# Fitting a minibinder to a PC4 domain

The surface this binder covers is a largely nonpolar stretch of helices, bordered by a loop near the start of the target chain. It belongs to the transcriptional coactivator p15 (PC4) C-terminal domain-containing protein of *Volvox reticuliferus*.

The target sequence, possibly one domain of that protein: MLPGKKGIALSPADWATLSSHLADVDAALKRRDMGFCLQLSGMRRVSLSEFKGVTYVGVREYYDKGSGELVPGQKGLNMNPAQWGACVAGAPAITAALQQAQAGR

The starting design, a helical minibinder of 91 residues: MYDEIIKLLKEIVKQISDPDVRFFMLKIVNRIKKVLEKASPEGRARLIINAYLGFVGLNEEDFEEFYEETKDNKDDEEAVKKLLKYLEEDQ

The two are predicted to dock like this:
Amino acid sequence: MLPGKKGIALSPADWATLSSHLADVDAALKRRDMGFCLQLSGMRRVSLSEFKGVTYVGVREYYDKGSGELVPGQKGLNMNPAQWGACVAGAPAITAALQQAQAGR
Amino acid sequence: MYDEIIKLLKEIVKQISDPDVRFFMLKIVNRIKKVLEKASPEGRARLIINAYLGFVGLNEEDFEEFYEETKDNKDDEEAVKKLLKYLEEDQ
Repeated sequence: MLPGKKGIALSPADWATLSSHLADVDAALKRRDMGFCLQLSGMRRVSLSEFKGVTYVGVREYYDKGSGELVPGQKGLNMNPAQWGACVAGAPAITAALQQAQAGR
Repeated sequence: MYDEIIKLLKEIVKQISDPDVRFFMLKIVNRIKKVLEKASPEGRARLIINAYLGFVGLNEEDFEEFYEETKDNKDDEEAVKKLLKYLEEDQ
């Protein structure tokens, strides 16, 4: 099992950052660029991981273990390539709905 | 209101093979719509983002587990809160 498998709730700001870099993440996934990292707000990062030959796009919260070293925490989600594709496909609808929600009723 | 995101959630649900689970989850999507109509702007934003990403991330077994835990719940807001809580747990 992948480490730190508790889910994570993205803020609107985190979504804005992620959604503005979807092409970068997608390209990194297709190249299996395991060094890819996209910083979100606070201690959250988007990165890639691999388990049993499958590359996942992960969104995960990190924390300082007291030494200044950041380590992955338990809160996160992982998406296989098909799930990531569905995330990308839905992004315009999410963004449009957020614009409507933040403008009020 | 929110028609496109609701449509996308329903398309994910329609792929569920167990008809009892599929029907229940279609009702959950309708409950999400009702909650969105009454929620604050911040609450709506968080629900939209995390319901969609959550549904994308769930497999058939996850949907079955949520169904069994929630199938007798009648309160729309409580059911949606249980969904959001379920989506934040380890899958």

All structures and outcomes here are a model's predictions, plausible but untested by experiment.

At the start, the binder's helix 3 lays Ile48, Ile49, Tyr52 and Leu53 across a patch that includes the target's Leu10, Trp15, Ile94 and Leu98. Binder helix 1 sits beside target Ala93, and helix 5 reaches the loop. A script picks the swaps, and each trial is compared with the baseline, the best design so far.

## Helix 3 and its surroundings

Trial 1 is Ala39→Tyr + Leu53→Tyr. Binder Ala39 lies in a loop with no steady target contact, while Leu53 rests against the target's Leu10, Trp15 and Cys87. Predicted affinity is similar to the baseline's, so neither swap is kept. Tyr39 finds no partner, and Tyr53 holds target Leu10 while trading the others for Val59, Leu77 and Met79. The ring seems to find comparable nonpolar company.

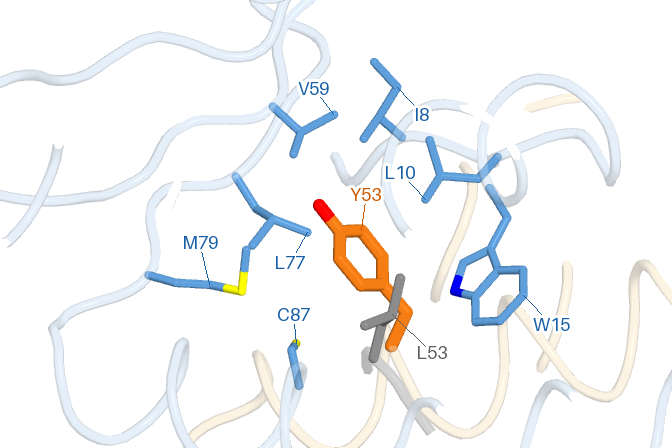
Leu53→Tyr, with the old side chain gray, the new one orange and target residues, including Leu10, Trp15 and Leu77, blue. Only one of the repeated predictions is pictured each time, with dashes for its possible hydrogen bonds; a bond that most other predictions lack is treated as absent in the text.

Trial 2, Leu53→Lys + Asp90→Glu, changes the same leucine and a helix 5 residue touching target Lys6. Against the baseline, modelled binding is far worse. The binder can no longer be placed reliably. Burying lysine's charge among nonpolar groups is the likelier cause, though neither swap is tested alone.

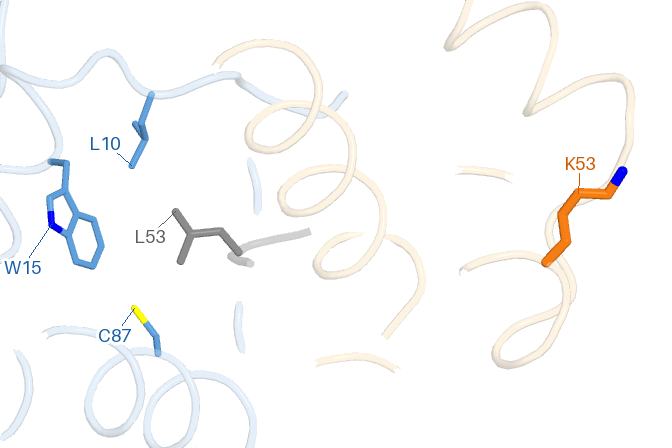
Leu53→Lys, laid onto the baseline's pose, beside target Leu10, Trp15 and Cys87.

Trial 3 is Arg44→Asn + Val56→Gln. Binder Arg44 touches target Ala101, while Val56 meets target Gln83 and Ala86, hydrogen-bonding to the former through its own backbone. I'd call this pair a heavy loser for predicted binding. No dependable arrangement emerges, so contacts cannot explain it, but either amide may suit its alanine neighbor poorly.

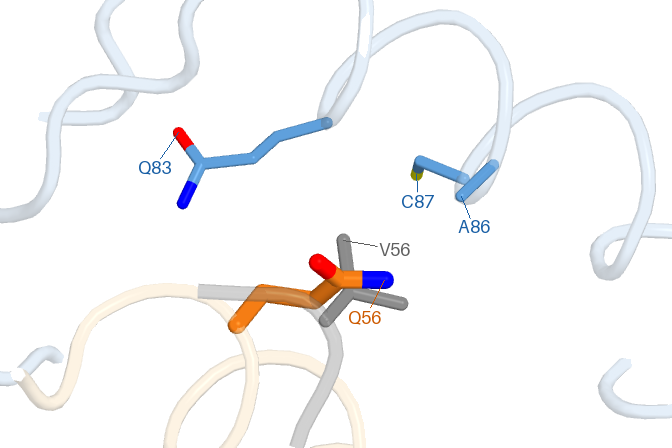
Val56→Gln with target Gln83, Ala86 and Cys87.

Trial 4 brings Tyr52→Phe + Gly57→Ser. Binder Tyr52 covers target Ala86, Gly90 and Ile94 and hydrogen-bonds to the Ala86 backbone. The backbone of binder Gly57 bonds to target Gln83. Predicted binding moves upward, and this becomes the baseline.

Phe52 gives up target Ala86 but adds Trp15 and Cys87, while Ser57 keeps the backbone bond and reaches target Leu77. Without its hydroxyl, the ring may settle better into the nonpolar patch, although the serine could also be responsible.

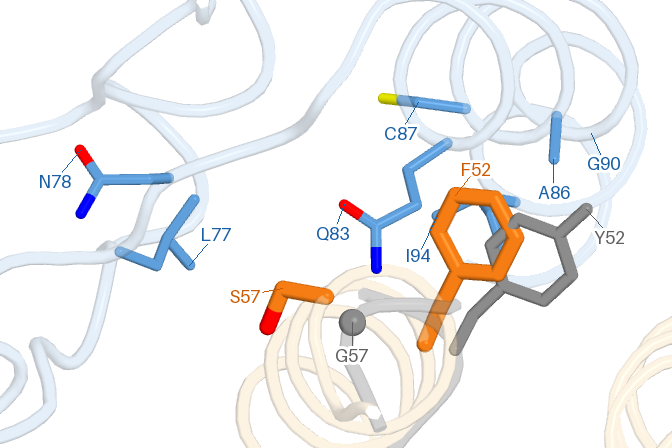
Tyr52→Phe + Gly57→Ser among target Leu77, Gln83, Cys87, Gly90 and Ile94.

Trial 5, Ile48→Val + Phe52→Gln, replaces that ring and an isoleucine lying against target Ile94, Ala97 and Leu98. The computed effect on binding is detrimental. Val48 falls short of target Leu98, and Gln52 retains only target Ile94. Both swaps remove nonpolar bulk, probably leaving the patch less well covered.

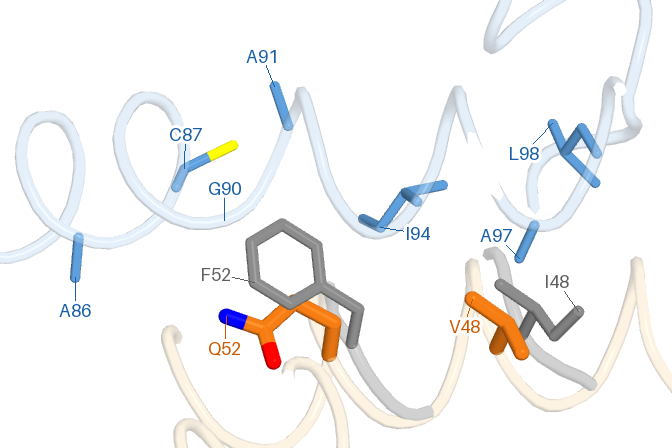
Ile48→Val + Phe52→Gln facing target Cys87, Ile94, Ala97 and Leu98.

Trial 6 is Tyr2→Trp + Ala45→Leu. Binder Tyr2 has no steady contact in this baseline, and Ala45 grazes target Pro12 and Leu98. The variant's predicted affinity is lower. Trp2 reaches target Ala97 and Leu45 presses on both of alanine's neighbors, but binder Ile48 loses target Ala97 and Leu98. The added bulk may displace existing packing.

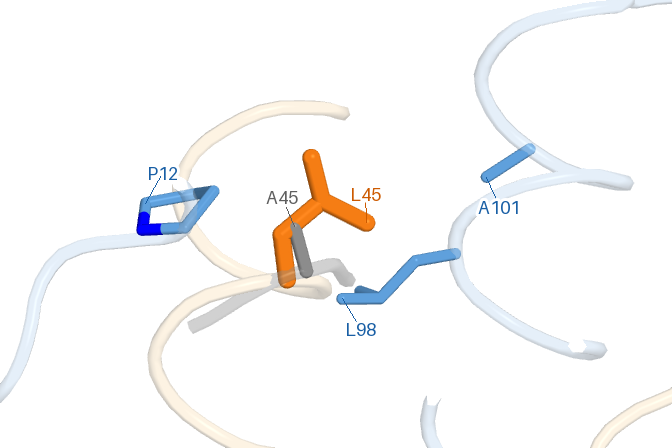
Ala45→Leu near target Pro12, Leu98 and Ala101.

## The rim of the interface

Trial 7, Asp62→Gln + Gln91→Met, alters helix 4 and the binder's last residue, at positions without steady target contacts. Modelled binding is about equivalent, and the baseline stays. Gln62 brushes target Gly4 and Met91 meets target Ala9, contacts perhaps too peripheral to matter.

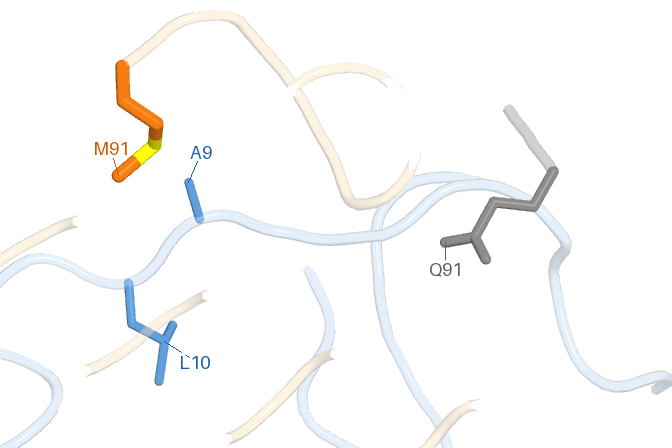
Gln91→Met beside target Ala9 and Leu10, with the old binder laid onto the new pose.

Trial 8 is Ile5→Gln + Gly54→Met. On binder helix 1, Ile5 touches target Ile94 and Ala97, while Gly54 on helix 3 has no steady partner. I'd call this pair a winner for predicted binding, and it becomes the baseline.

Gln5 keeps both contacts and adds target Ala93, hydrogen-bonding to its backbone. Met54 reaches target Leu2. Glutamine can lay its carbons against a surface while its amide bonds, and methionine offers nonpolar reach and favors a helix more than glycine does. Either could explain the gain.

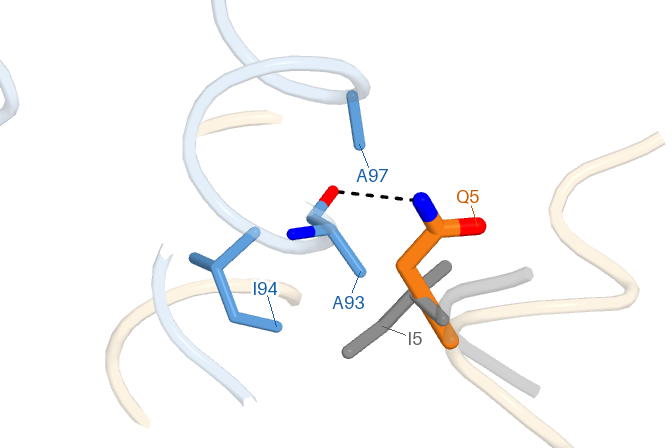
Ile5→Gln against target Ala93, Ile94 and Ala97.

Trial 9 makes Leu87→Ala + Glu88→Ala in binder helix 5. Leu87 only skims target Ala9, and Glu88 now lacks a steady contact. Expected binding moves downward. Neither alanine engages the target, and binder Gln5 loses its packing against target Ala93. These small contact changes do not readily explain the drop.

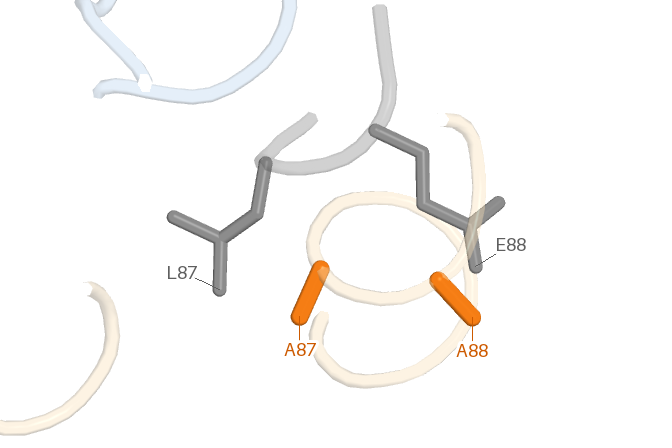
Leu87→Ala + Glu88→Ala, with no target residue close enough to draw.

Trial 10 is Glu4→Leu + Pro41→Glu. Binder Glu4 lies against target Ala93, and Pro41, early in helix 3, grazes target Ala101. The predicted effect on binding is unfavorable. Leu4 keeps the same partner, while Glu41 contacts target Ala101 and bonds to the backbone of target Gln102. The contacts give no reason for the loss, though proline may help shape the start of the helix.

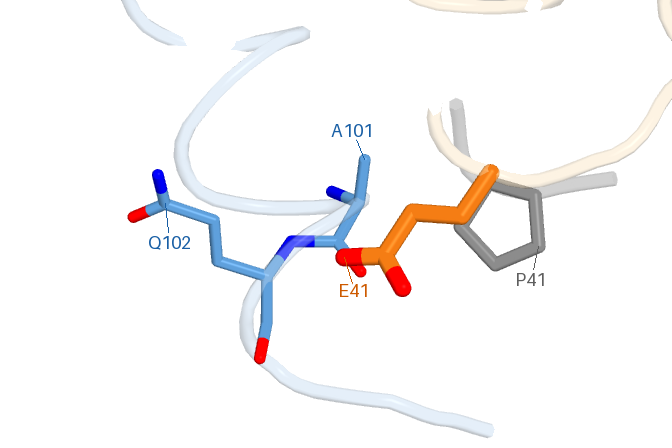
Pro41→Glu beside target Ala101 and Gln102.

Trial 11, Lys82→Glu + Leu87→Phe, returns to binder helix 5, where Lys82 has no steady partner and Leu87 skims target Ala9. Predicted affinity is similar, leaving the baseline in place. Glu82 stays unengaged and Phe87 touches as lightly as leucine, so the target probably senses little change.

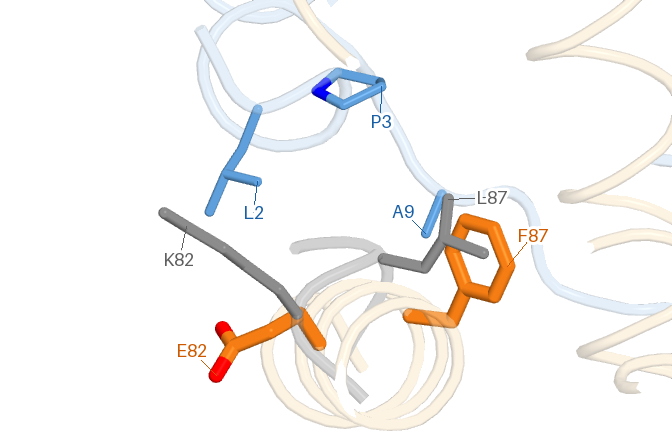
Lys82→Glu + Leu87→Phe with target Leu2, Pro3 and Ala9.

## Around the target's N-terminus

Trial 12 is Glu65→Ile + Lys82→Leu. Glu65, on binder helix 4, touches target Met1, while Lys82 remains outside the interface. Against the baseline, computed binding is about equivalent, and nothing is kept. Ile65 meets target Pro3 instead and Leu82 gains nothing, which looks like an even trade.

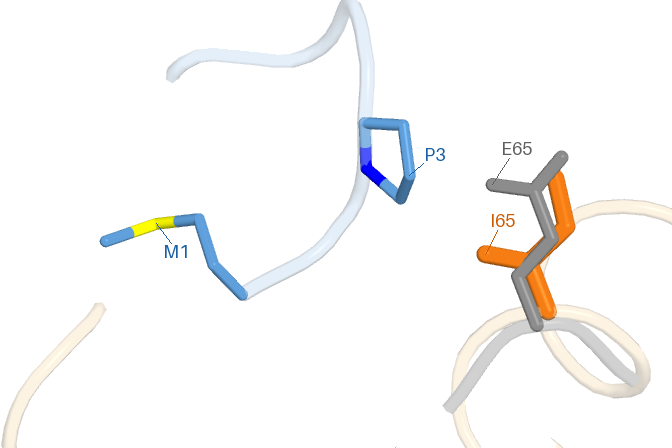
Glu65→Ile near target Met1 and Pro3.

Trial 13, Phe52→Val + Glu65→Gln, changes that glutamate along with the ring covering target Trp15, Cys87, Gly90 and Ile94. I'd call this a loser for predicted binding, by a wide margin. Val52 holds only target Ile94, binder Leu53 loses target Trp15, and Gln65 moves to target Pro3. Since a similar move was tolerated in trial 12, the missing ring is the main suspect.

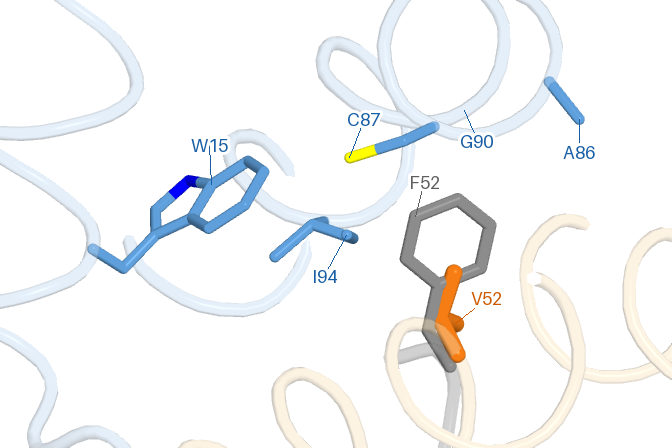
Phe52→Val facing target Trp15, Cys87, Gly90 and Ile94.

Trial 14 is Glu65→Met + Glu69→Phe. Both helix 4 glutamates touch target Met1, and Glu69 hydrogen-bonds to its backbone. Predicted binding shows no clear movement, so the baseline stands. Both new side chains settle against target Pro3, where nonpolar contact may offset the lost bond.

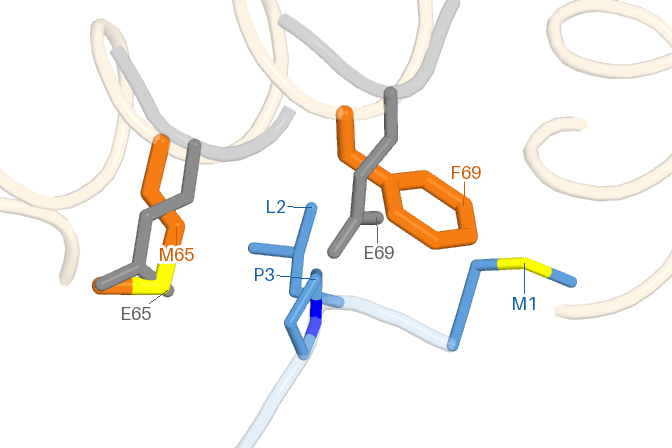
Glu65→Met + Glu69→Phe beside target Met1, Leu2 and Pro3.

Trial 15 is Leu53→Tyr + Tyr86→Arg. Binder Leu53 now touches target Leu10 and Trp15, while Tyr86 on helix 5 spans target Leu2, Pro3, Lys5 and Lys6. The modelled effect on binding is neutral, and the swaps are dropped. Tyr53 contacts target Leu10, Val59 and Leu77, much as in trial 1. Arg86 exchanges the ring's contacts for a backbone-to-backbone hydrogen bond with target Gly7, suggesting this loop can be held in different ways.

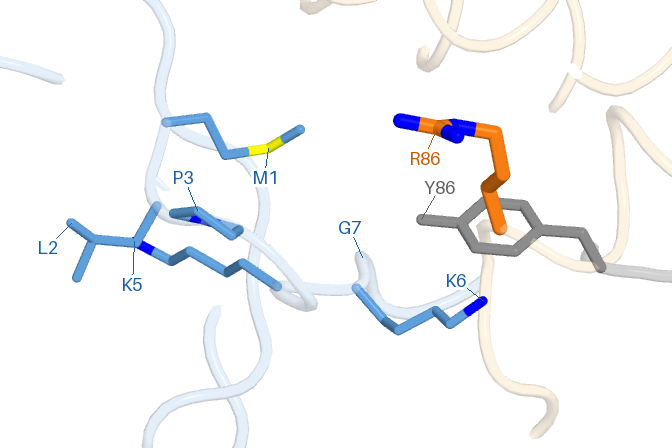
Tyr86→Arg with target Leu2, Pro3, Lys5, Lys6 and Gly7.

Trial 16 makes Asp62→Phe + Glu65→Tyr. Binder Asp62 grazes target Met1, and Glu65 rests against it. The variant's expected affinity is lower. Phe62 meets target Pro3, and Tyr65 covers target Met1 and Leu2. Those contacts do not explain the decline, though two neighboring rings might crowd this end of the target.

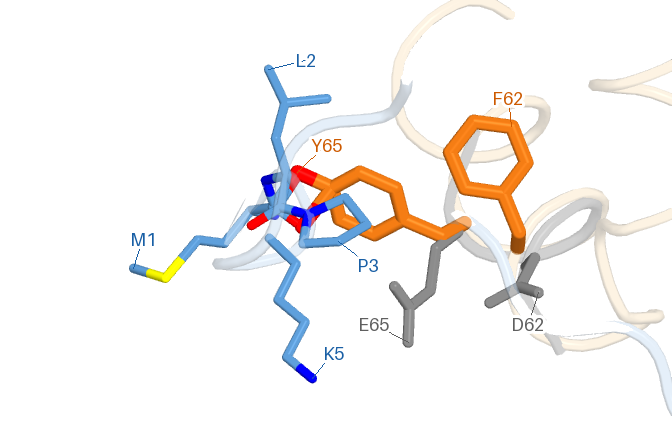
Asp62→Phe + Glu65→Tyr around target Met1, Leu2 and Pro3.

Trial 17 is Asn50→Tyr + Asp90→Asn. On binder helix 3, Asn50 touches target Ala9 and bonds to the backbone of target Leu10. Binder Asp90 brushes target Gly7 and Lys75. Predicted binding is about equivalent, and the baseline is retained. The binder shifts, with Tyr50 meeting target Gly7 and Ile8 and Asn90 disengaging. New contacts, including a hydrogen bond from binder Tyr86 to target Lys75, may compensate for those lost.

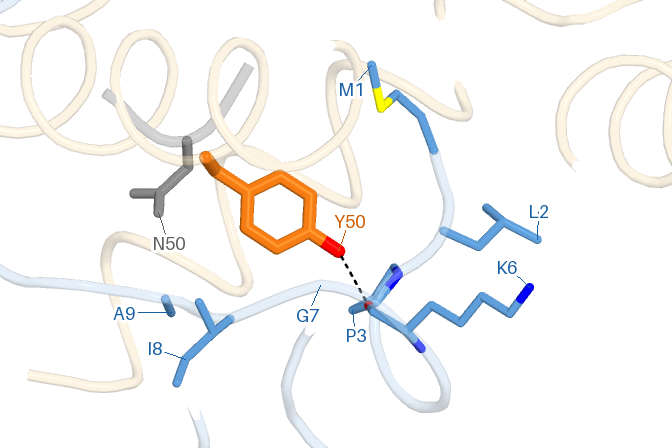
Asn50→Tyr near target Gly7, Ile8 and Ala9.

## Along the target's C-terminal helix

Trial 18 is Tyr2→Trp + Pro41→Phe. Binder Tyr2 now rests on target Ala97, and Pro41 lightly touches target Ala101. I'd call the pair a loser for predicted binding. Trp2 keeps its partner and Phe41 spreads over target Ala101, Gln102 and Gly104, but binder Ile48 loses target Ala97. That loss also accompanied Trp2 in trial 6, hinting at crowding, though removing the proline may matter too.

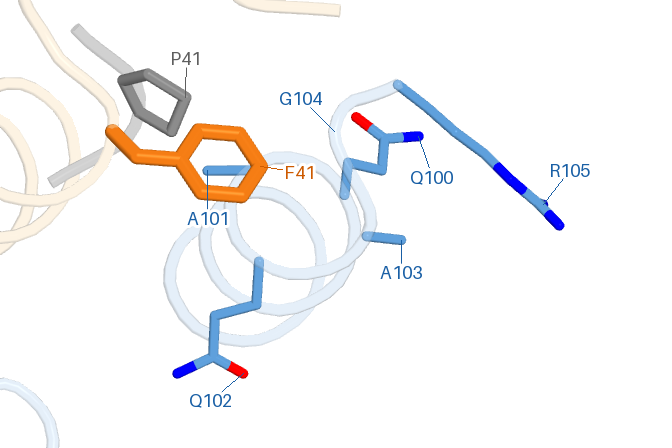
Pro41→Phe beside target Ala101, Gln102 and Gly104.

## What this target wants

The best design is the baseline from trial 8, carrying Ile5→Gln + Tyr52→Phe + Gly54→Met + Gly57→Ser. Its predicted binding is far better than the starting design's.

Its sequence: MYDEQIKLLKEIVKQISDPDVRFFMLKIVNRIKKVLEKASPEGRARLIINAFLMFVSLNEEDFEEFYEETKDNKDDEEAVKKLLKYLEEDQ

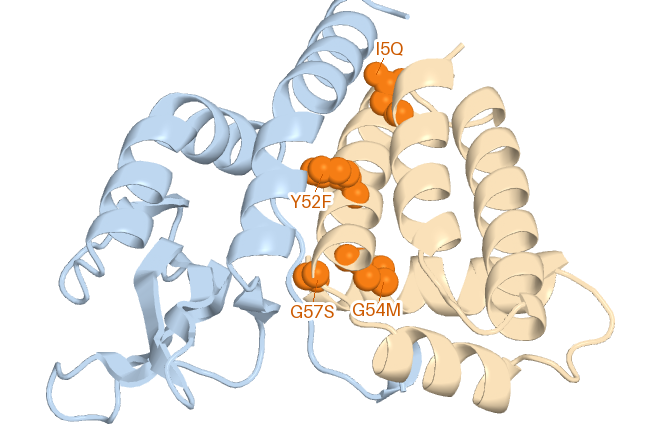
The final complex, with the target pale blue, the binder pale orange and side chains that differ from the start as orange spheres.

The predictions favor a nonpolar face on binder helix 3, with Ile48, Ile49, Phe52 and Leu53 covering the region around target Trp15 and Ile94. Position 52 appears to want an aromatic ring, while 53 accepts leucine or tyrosine. Nearby, the favored design has binder Gln5 bonding to the backbone of target Ala93, Met54 reaching target Leu2, and a small Ser57 beside target Gln83 and Leu77. These swaps arrived in pairs, so their individual shares are unknown.

Contacts with the target's N-terminal loop look more negotiable, since several rearrangements leave predicted binding about level. The predictions argue against a small or polar residue at binder position 52, lysine at 53, and Asn44 together with Gln56. They also favor keeping binder Tyr2 and Pro41, and avoiding paired alanines at 87 and 88 or paired rings at 62 and 65. At the rim, an extra contact is often no predicted gain.